Client: My target is a DUF4241 domain-containing protein from Lentzea, possibly a single domain of it: MDLDVFVPELIRRNWAWADLNSPCGALPQWIERAGDLVADGEIVWSTPDDAPFGEAAHEVPPGTYPVFIGTDGYSADDGRTRYDVRVVFIALAGPEKLAAATWRHDQAGLMTVENYTWLASAKANEFVTGETFARLKDAVLSAESVHRRGPWPNEVVDPDSGLNVLLFPSYDGGSGISCIELVDEDELVGLLHFSYGI

The starting design is an 89-residue minibinder: MDKPLTPDQQHRLNIHLEDIASFQKYAAHNALSSDPEIHAAIRNTITVINKFLEKIPKRFPEQPSVRDSLLSQFKSIRKKLKQILEDNS

The two are predicted to dock like this:
Amino acid sequence: MDLDVFVPELIRRNWAWADLNSPCGALPQWIERAGDLVADGEIVWSTPDDAPFGEAAHEVPPGTYPVFIGTDGYSADDGRTRYDVRVVFIALAGPEKLAAATWRHDQAGLMTVENYTWLASAKANEFVTGETFARLKDAVLSAESVHRRGPWPNEVVDPDSGLNVLLFPSYDGGSGISCIELVDEDELVGLLHFSYGI
Amino acid sequence: MDKPLTPDQQHRLNIHLEDIASFQKYAAHNALSSDPEIHAAIRNTITVINKFLEKIPKRFPEQPSVRDSLLSQFKSIRKKLKQILEDNS
Repeated sequence: MDLDVFVPELIRRNWAWADLNSPCGALPQWIERAGDLVADGEIVWSTPDDAPFGEAAHEVPPGTYPVFIGTDGYSADDGRTRYDVRVVFIALAGPEKLAAATWRHDQAGLMTVENYTWLASAKANEFVTGETFARLKDAVLSAESVHRRGPWPNEVVDPDSGLNVLLFPSYDGGSGISCIELVDEDELVGLLHFSYGI
Repeated sequence: MDKPLTPDQQHRLNIHLEDIASFQKYAAHNALSSDPEIHAAIRNTITVINKFLEKIPKRFPEQPSVRDSLLSQFKSIRKKLKQILEDNS
């Protein structure tokens, strides 16, 4: 099964359940693959002011994990369409395990005043300099970035390991309030993050 | 008298209205639950509502009717959610 087709349908199919058990609002207008996260250790989801050092959310083995996003478009005050990302899903396993998974509520997220999300493993964040952080933050918040529906920044921060960071324009600070874990036989197989923009 | 909403304000209002509909269904669906995981999710939802109650006056400074309607609806939902925790603990 093509994961790029399977995951968006899995999210759509289960959205009503997710909304009743950890309310997540309306289904995003688009659900699509946004790239891969090369991660080791803990996956960190944050909206940092300065350097991107949030608390670890979930431990994962070394791997490359497909990332899917839920995106909305709307008319902004400048008369142009603006896009934001309300949902981030990380596939930690293949379609069979994702299909068999039990969905359970967990909470992860950080509150900031910034209008973007920073997704990385904690180990990847160790390679991020202040200069790299500032450049990527400016890139994701640029007019070019917020007025197109992707691609958004995805940068390798350690060439030896391939560890990368992913950034997404987020609504009004972009903090995740809730996380749903997908679990198959006690193995974490997926992470669904969503935010209400604080 | 409410001043016209800007496009950004209209988008924010639409999101809040979707959240209200979602949270109302959520409260009704879980009205009798004593499941600890559902109660944890209810507490998270109350936290989100508290942040909305803080932010809404700043988001709609010149639209008192919109502002007051949103505040009233979120306060009503929060009361229902707190009652679920109290009644089913």

What does the site look like?

Consultant: All structures and outcomes here are computed, not measured. The binder's first helix runs from target Tyr74 and Asp77 to a short target helix bearing Asp19, Leu20 and Asn21, and the following loop with Pro23. Its second helix lies against target His105, Tyr196 and Ile198.

Client: Could you check whether S22T gives the target a stronger partner than the starting design?

Consultant: No, a weaker one is predicted. Binder Ser22, in the first helix, hydrogen-bonds to target Asp19. Threonine's extra methyl may crowd that spot, but the mutant cannot be placed reliably, so this is only a guess. Serine stays.

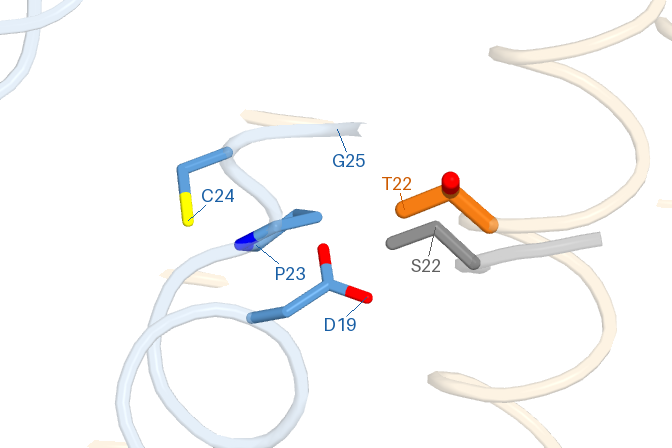
S22T, with the old side chain gray, the new one orange, and target Asp19, Pro23, Cys24 and Gly25 blue. Throughout, dashed lines are the polar contacts of just the one model drawn; only those that persist from model to model count as bonds in the text.

Client: If K51M were made, would binding suffer?

Consultant: No, predicted binding actually improves. Binder Lys51, in the second helix, rests against target Ile198. Methionine meets target Ser175 instead, while binder Phe52 picks up Ile198. An uncharged chain may suit these fairly nonpolar surroundings better. The swap is carried forward.

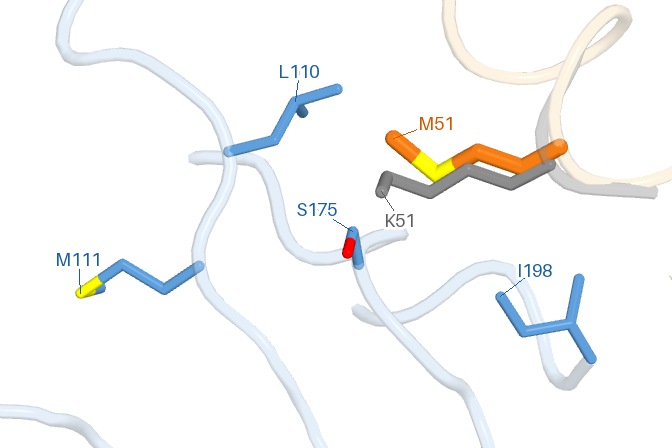
K51M with target Leu110, Met111, Ser175 and Ile198.

Client: Would you expect Y26F to loosen the binder's hold?

Consultant: No, it is expected to tighten it. Either ring on the first helix covers target Leu20, Asn21 and Pro23, and binder Arg12 loses a hydrogen bond to target Tyr171, so the contacts don't explain the gain. Perhaps tyrosine's hydroxyl is costly to bury without a partner. Phe26 joins Met51 in the best design so far.

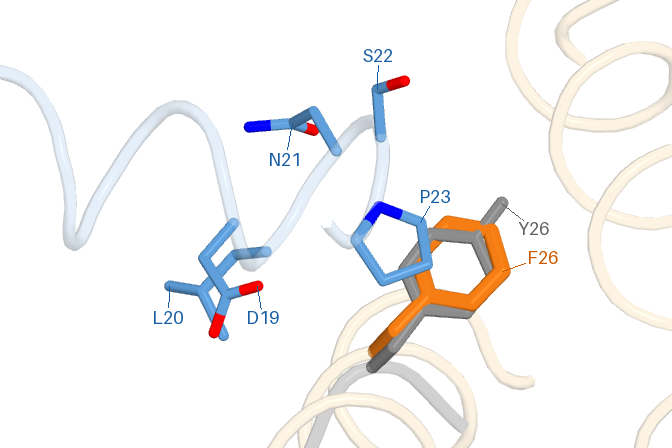
Y26F with target Leu20, Asn21 and Pro23.

Client: What's the effect of F26I on binding?

Consultant: Negative, by a large predicted margin. Isoleucine keeps target Pro23 and reaches target Ser22, but lets go of Leu20 and Asn21. Hydrogen bonds to target Gly25 and Ser178 also disappear, and a new salt bridge from binder Lys25 to target Asp19 doesn't compensate. A short, branched chain probably cannot span what the flat ring covers.

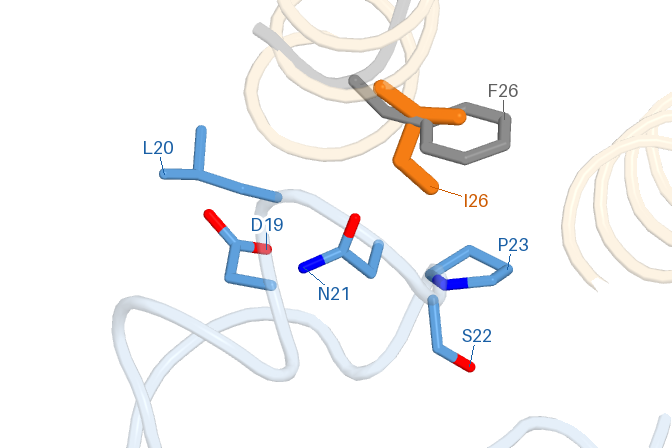
F26I with the target stretch from Asp19 to Pro23.

Client: Is F26Q favourable or unfavourable for binding?

Consultant: Unfavourable, as modelled. Of the ring's target partners, glutamine retains only Pro23, and binder Thr45 slips away from that proline. New contacts with target Gly197 don't rescue the mutant. A flexible polar chain seems a poor substitute for an aromatic face, so Phe26 stays.

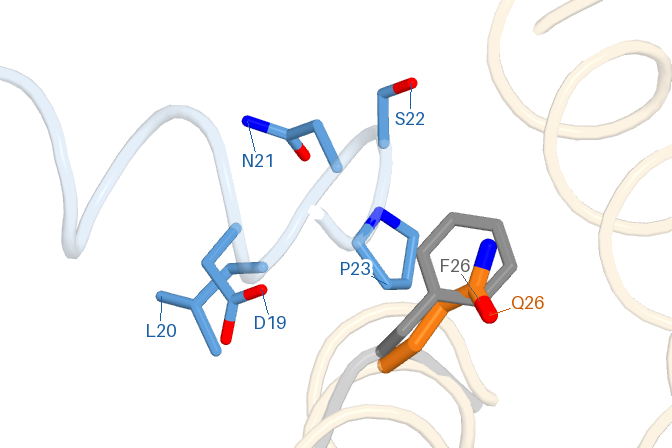
F26Q with target Leu20, Asn21, Ser22 and Pro23.

Client: Assuming the K25E mutant were built, would it beat the best design so far?

Consultant: Probably not; it is predicted to fall short. Binder Lys25, in the first helix, only grazes target Leu20. Glutamate leans on target Trp17, while binder Ser22 loses its hydrogen bond to target Asp19 and binder Phe26 loses target Asn21. An added negative charge near that aspartate may unsettle the patch.

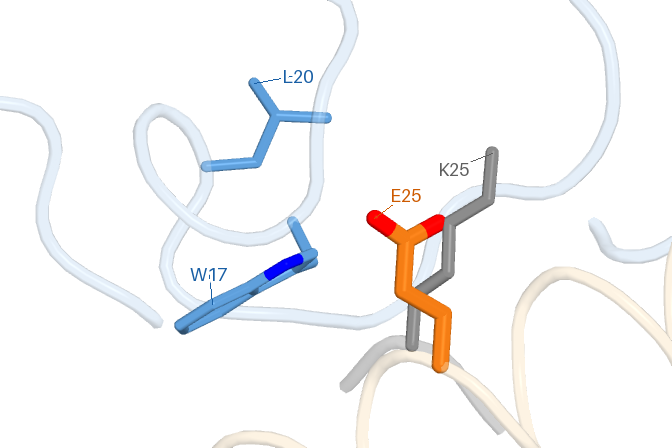
K25E with target Trp17 and Leu20.

Client: Could you check whether N30F makes a stronger partner for the target?

Consultant: No, a far weaker one in the predictions. Binder Asn30, further along the first helix, hydrogen-bonds to the backbone of target Leu20. Phenylalanine cannot do that and merely brushes target Trp17 and Asn21. Distant binder Asp8 also loses contacts with target Ala76 and Asp77, suggesting that the asparagine helps seat the whole helix.

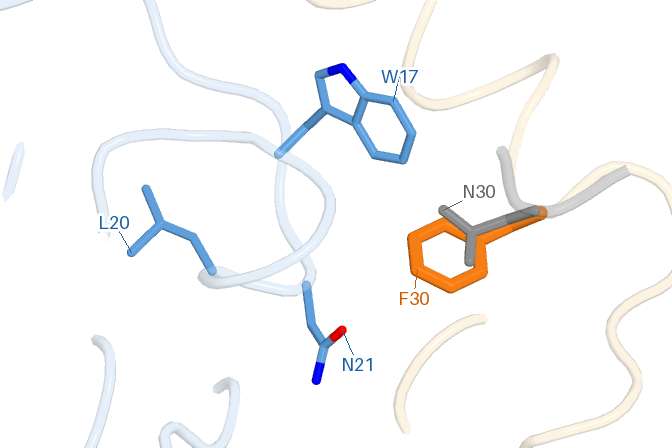
N30F with target Trp17, Leu20 and Asn21.

Client: Would binding suffer with T45K?

Consultant: Yes, computed binding suffers. Binder Thr45, in the second helix, sits against target Pro23. Lysine keeps that contact, reaches target Ser22 and Tyr196, and forms a salt bridge with target Asp106. However, binder Ser22 and Asn30 lose their hydrogen bonds to the target backbone. Making room for the long chain may displace the first helix.

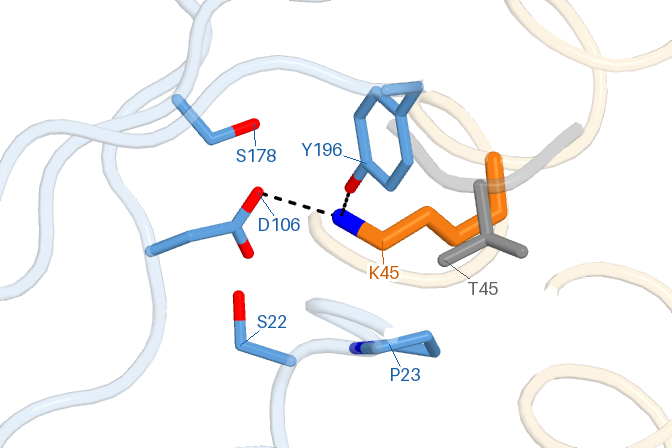
T45K with target Ser22, Pro23, Asp106 and Tyr196.

Client: Would you expect D8S to loosen the hold on the target?

Consultant: No, the predicted hold is about unchanged. Binder Asp8, early in the first helix, hydrogen-bonds with target Asp77 despite their like charges. Serine removes that repulsion and adds a hydrogen bond, but gives up snug contact with target Ala76 and Asp77. The effects may cancel, and Asp8 stays.

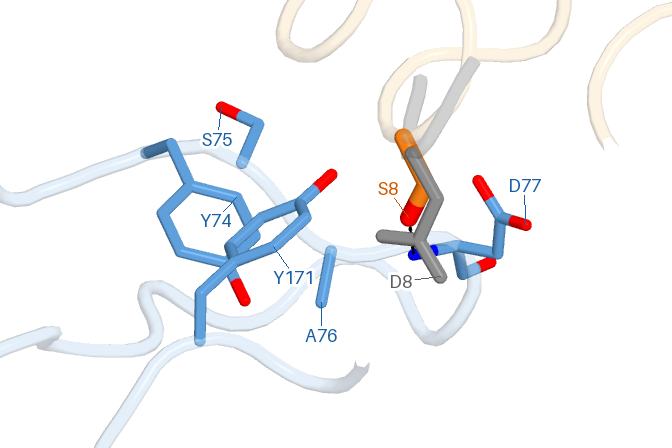
D8S with target Ser75, Ala76 and Asp77.

Client: What does S22K do to binding?

Consultant: Negative, and strongly so in the predictions. Binder Ser22 hydrogen-bonds to target Asp19 and the backbone of Gly25. Lysine keeps the backbone bond and makes a salt bridge with that aspartate, yet binder Asp8 loses contacts with target Ala76 and Asp77. Since threonine also falls short, the likely lesson is that this spot has little spare room.

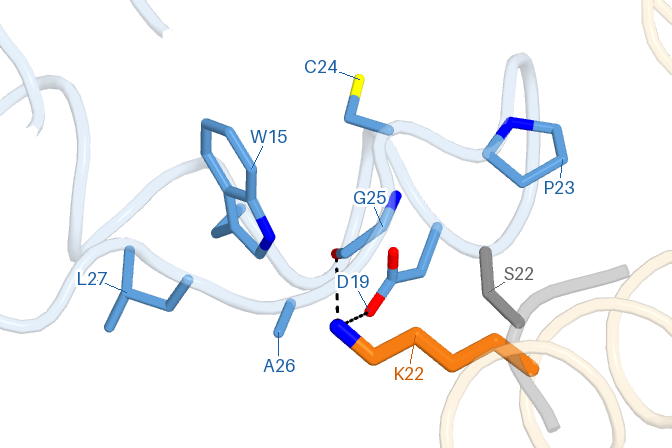
S22K with target Asp19, Pro23, Gly25 and Ala26.

Client: Would you call H11F favourable or unfavourable?

Consultant: Unfavourable for predicted binding. In the best design so far, binder His11 on the first helix lies against target Tyr74. Phenylalanine touches both that residue and target Tyr171, so the contacts don't account for the drop. Histidine's polar ring may be a better neighbour for target Asp84.

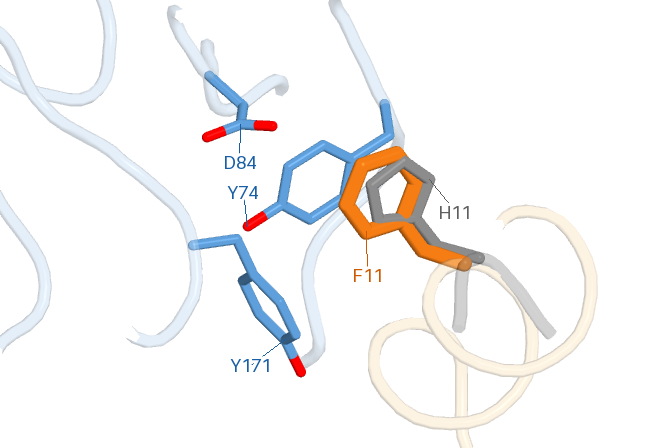
H11F with target Tyr74, Asp84 and Tyr171.

Client: If the T45M mutant were built, would it outdo the best design so far?

Consultant: Probably not; its modelled binding falls short. Methionine touches target Pro23 as threonine does, but hydrogen bonds from binder Ser22 to target Gly25 and from binder Asn44 to target Ser178 vanish, despite gains elsewhere. As with lysine, a longer chain seems to disturb the surrounding fit. Thr45 stays.

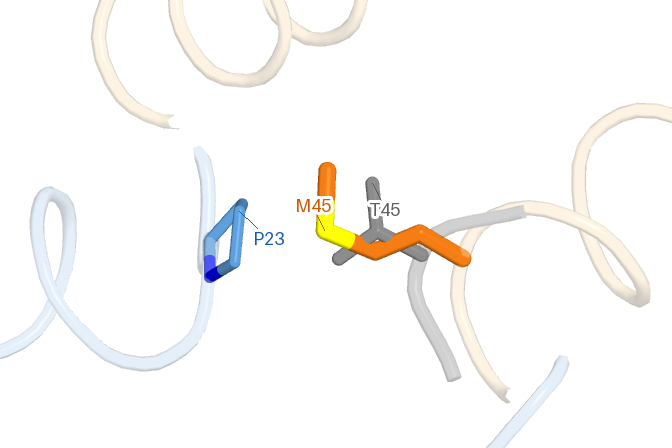
T45M with target Pro23.

Client: Could you check whether N44E gives the target a stronger partner?

Consultant: Yes, a stronger partner is predicted. Binder Asn44, in the second helix, hydrogen-bonds to target Ser178. Glutamate preserves that link and also lies along target His105 and Leu110, although binder Thr47 loses touch with the leucine. Its extra reach plausibly helps, and its charge may too. Glu44 is carried forward with Phe26 and Met51.

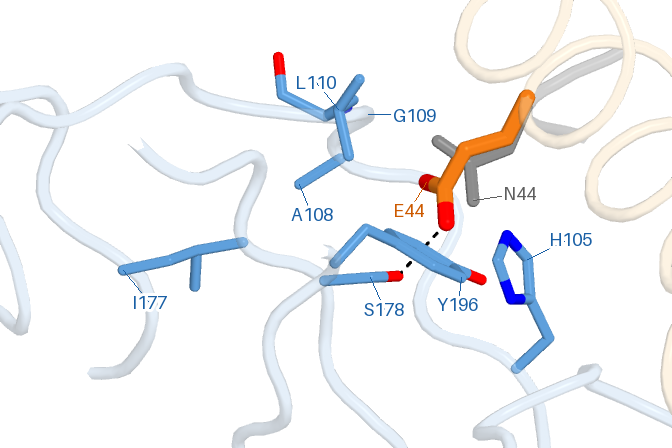
N44E with target His105, Leu110 and Ser178.

Client: If K25R were made, would binding suffer?

Consultant: No, it is expected to hold steady. Where binder Lys25 skims target Leu20, arginine forms a salt bridge with target Asp19. Such pairs often add little when water competes for them, which may apply here. Either positive residue fares better than glutamate, and Lys25 stays.

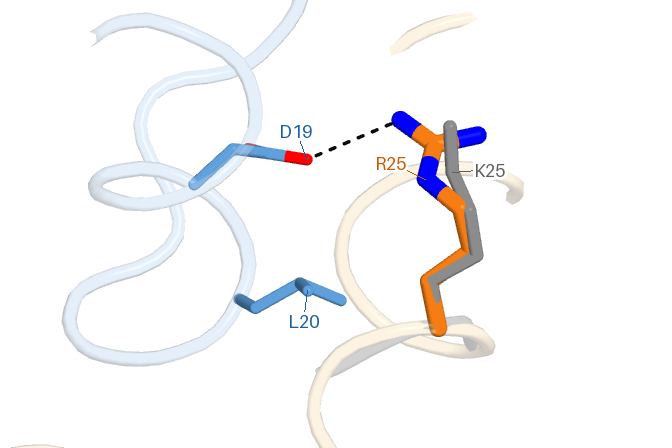
K25R with target Asp19 and Leu20.

Client: Should I expect A40L to loosen the binder's hold?

Consultant: No, the computed hold is much the same. Binder Ala40, in the second helix, touches target Gln107. Leucine adds target His105, and binder Glu44 gains a hydrogen bond to that histidine. Why these additions bring no benefit is unclear from the contacts. Ala40 is kept.

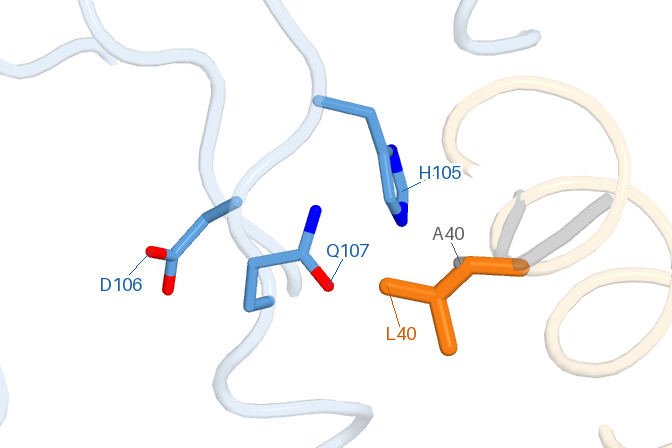
A40L with target His105, Asp106 and Gln107.

Client: And the effect of K55V?

Consultant: Neutral, by prediction. Binder Lys55, late in the second helix, rests on target Ile198, and valine does likewise. The contact apparently needs only some hydrocarbon, which both supply. Lys55 stays.

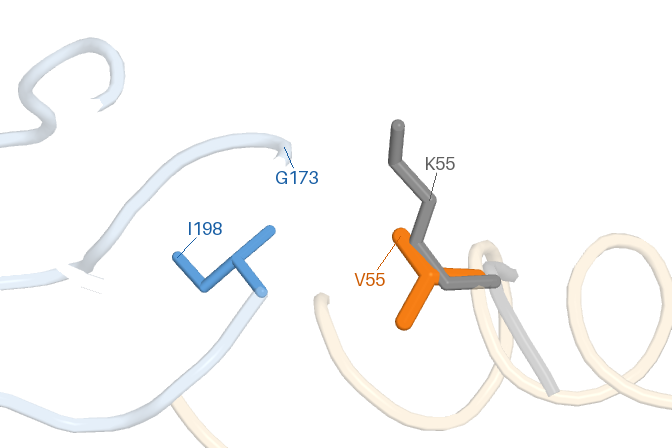
K55V with target Gly173 and Ile198.

Client: Which design comes out best overall?

Consultant: The Y26F/N44E/K51M mutant, which has a confidently modelled interface and is predicted to bind far better than the start: MDKPLTPDQQHRLNIHLEDIASFQKFAAHNALSSDPEIHAAIRETITVINMFLEKIPKRFPEQPSVRDSLLSQFKSIRKKLKQILEDNS

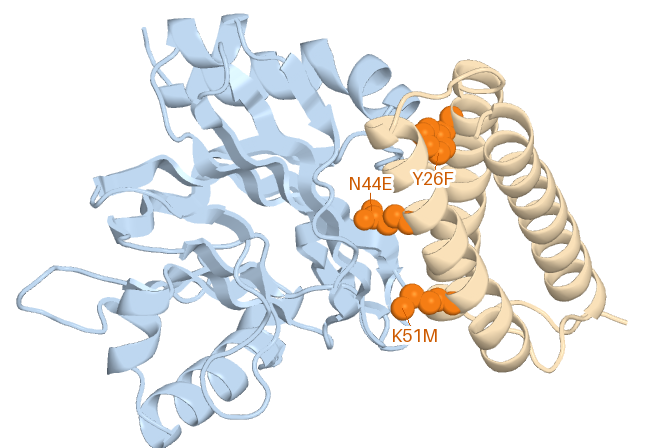
The whole final complex, with the target pale blue, the binder pale orange and the Y26F/N44E/K51M side chains as orange spheres.

Client: So what does this target want from a binder?

Consultant: On the binder's first helix, the predictions favour a small serine at 22 for target Asp19 and Gly25, a phenylalanine at 26 over target Asn21 and Pro23, and an asparagine at 30 for the backbone of target Leu20. The largest predicted losses come at these positions. Histidine is preferred to phenylalanine at 11, and in the final model it hydrogen-bonds to target Asp84.

On the second helix, they favour glutamate at 44, reaching target His105, Leu110 and Ser178, a compact threonine at 45 against target Pro23, and methionine at 51, which ends up beside target Thr112 and Ile198. Binder positions 8, 40 and 55 tolerate the one alternative tried at each, and 25 accepts lysine or arginine.

The predictions argue against larger chains at 22, long ones at 45, giving up the ring at 26, a bulky ring at 30 and a negative charge at 25. They also warn against judging a swap by a new salt bridge alone, since a mutant can gain one while losing contacts elsewhere and fare worse overall.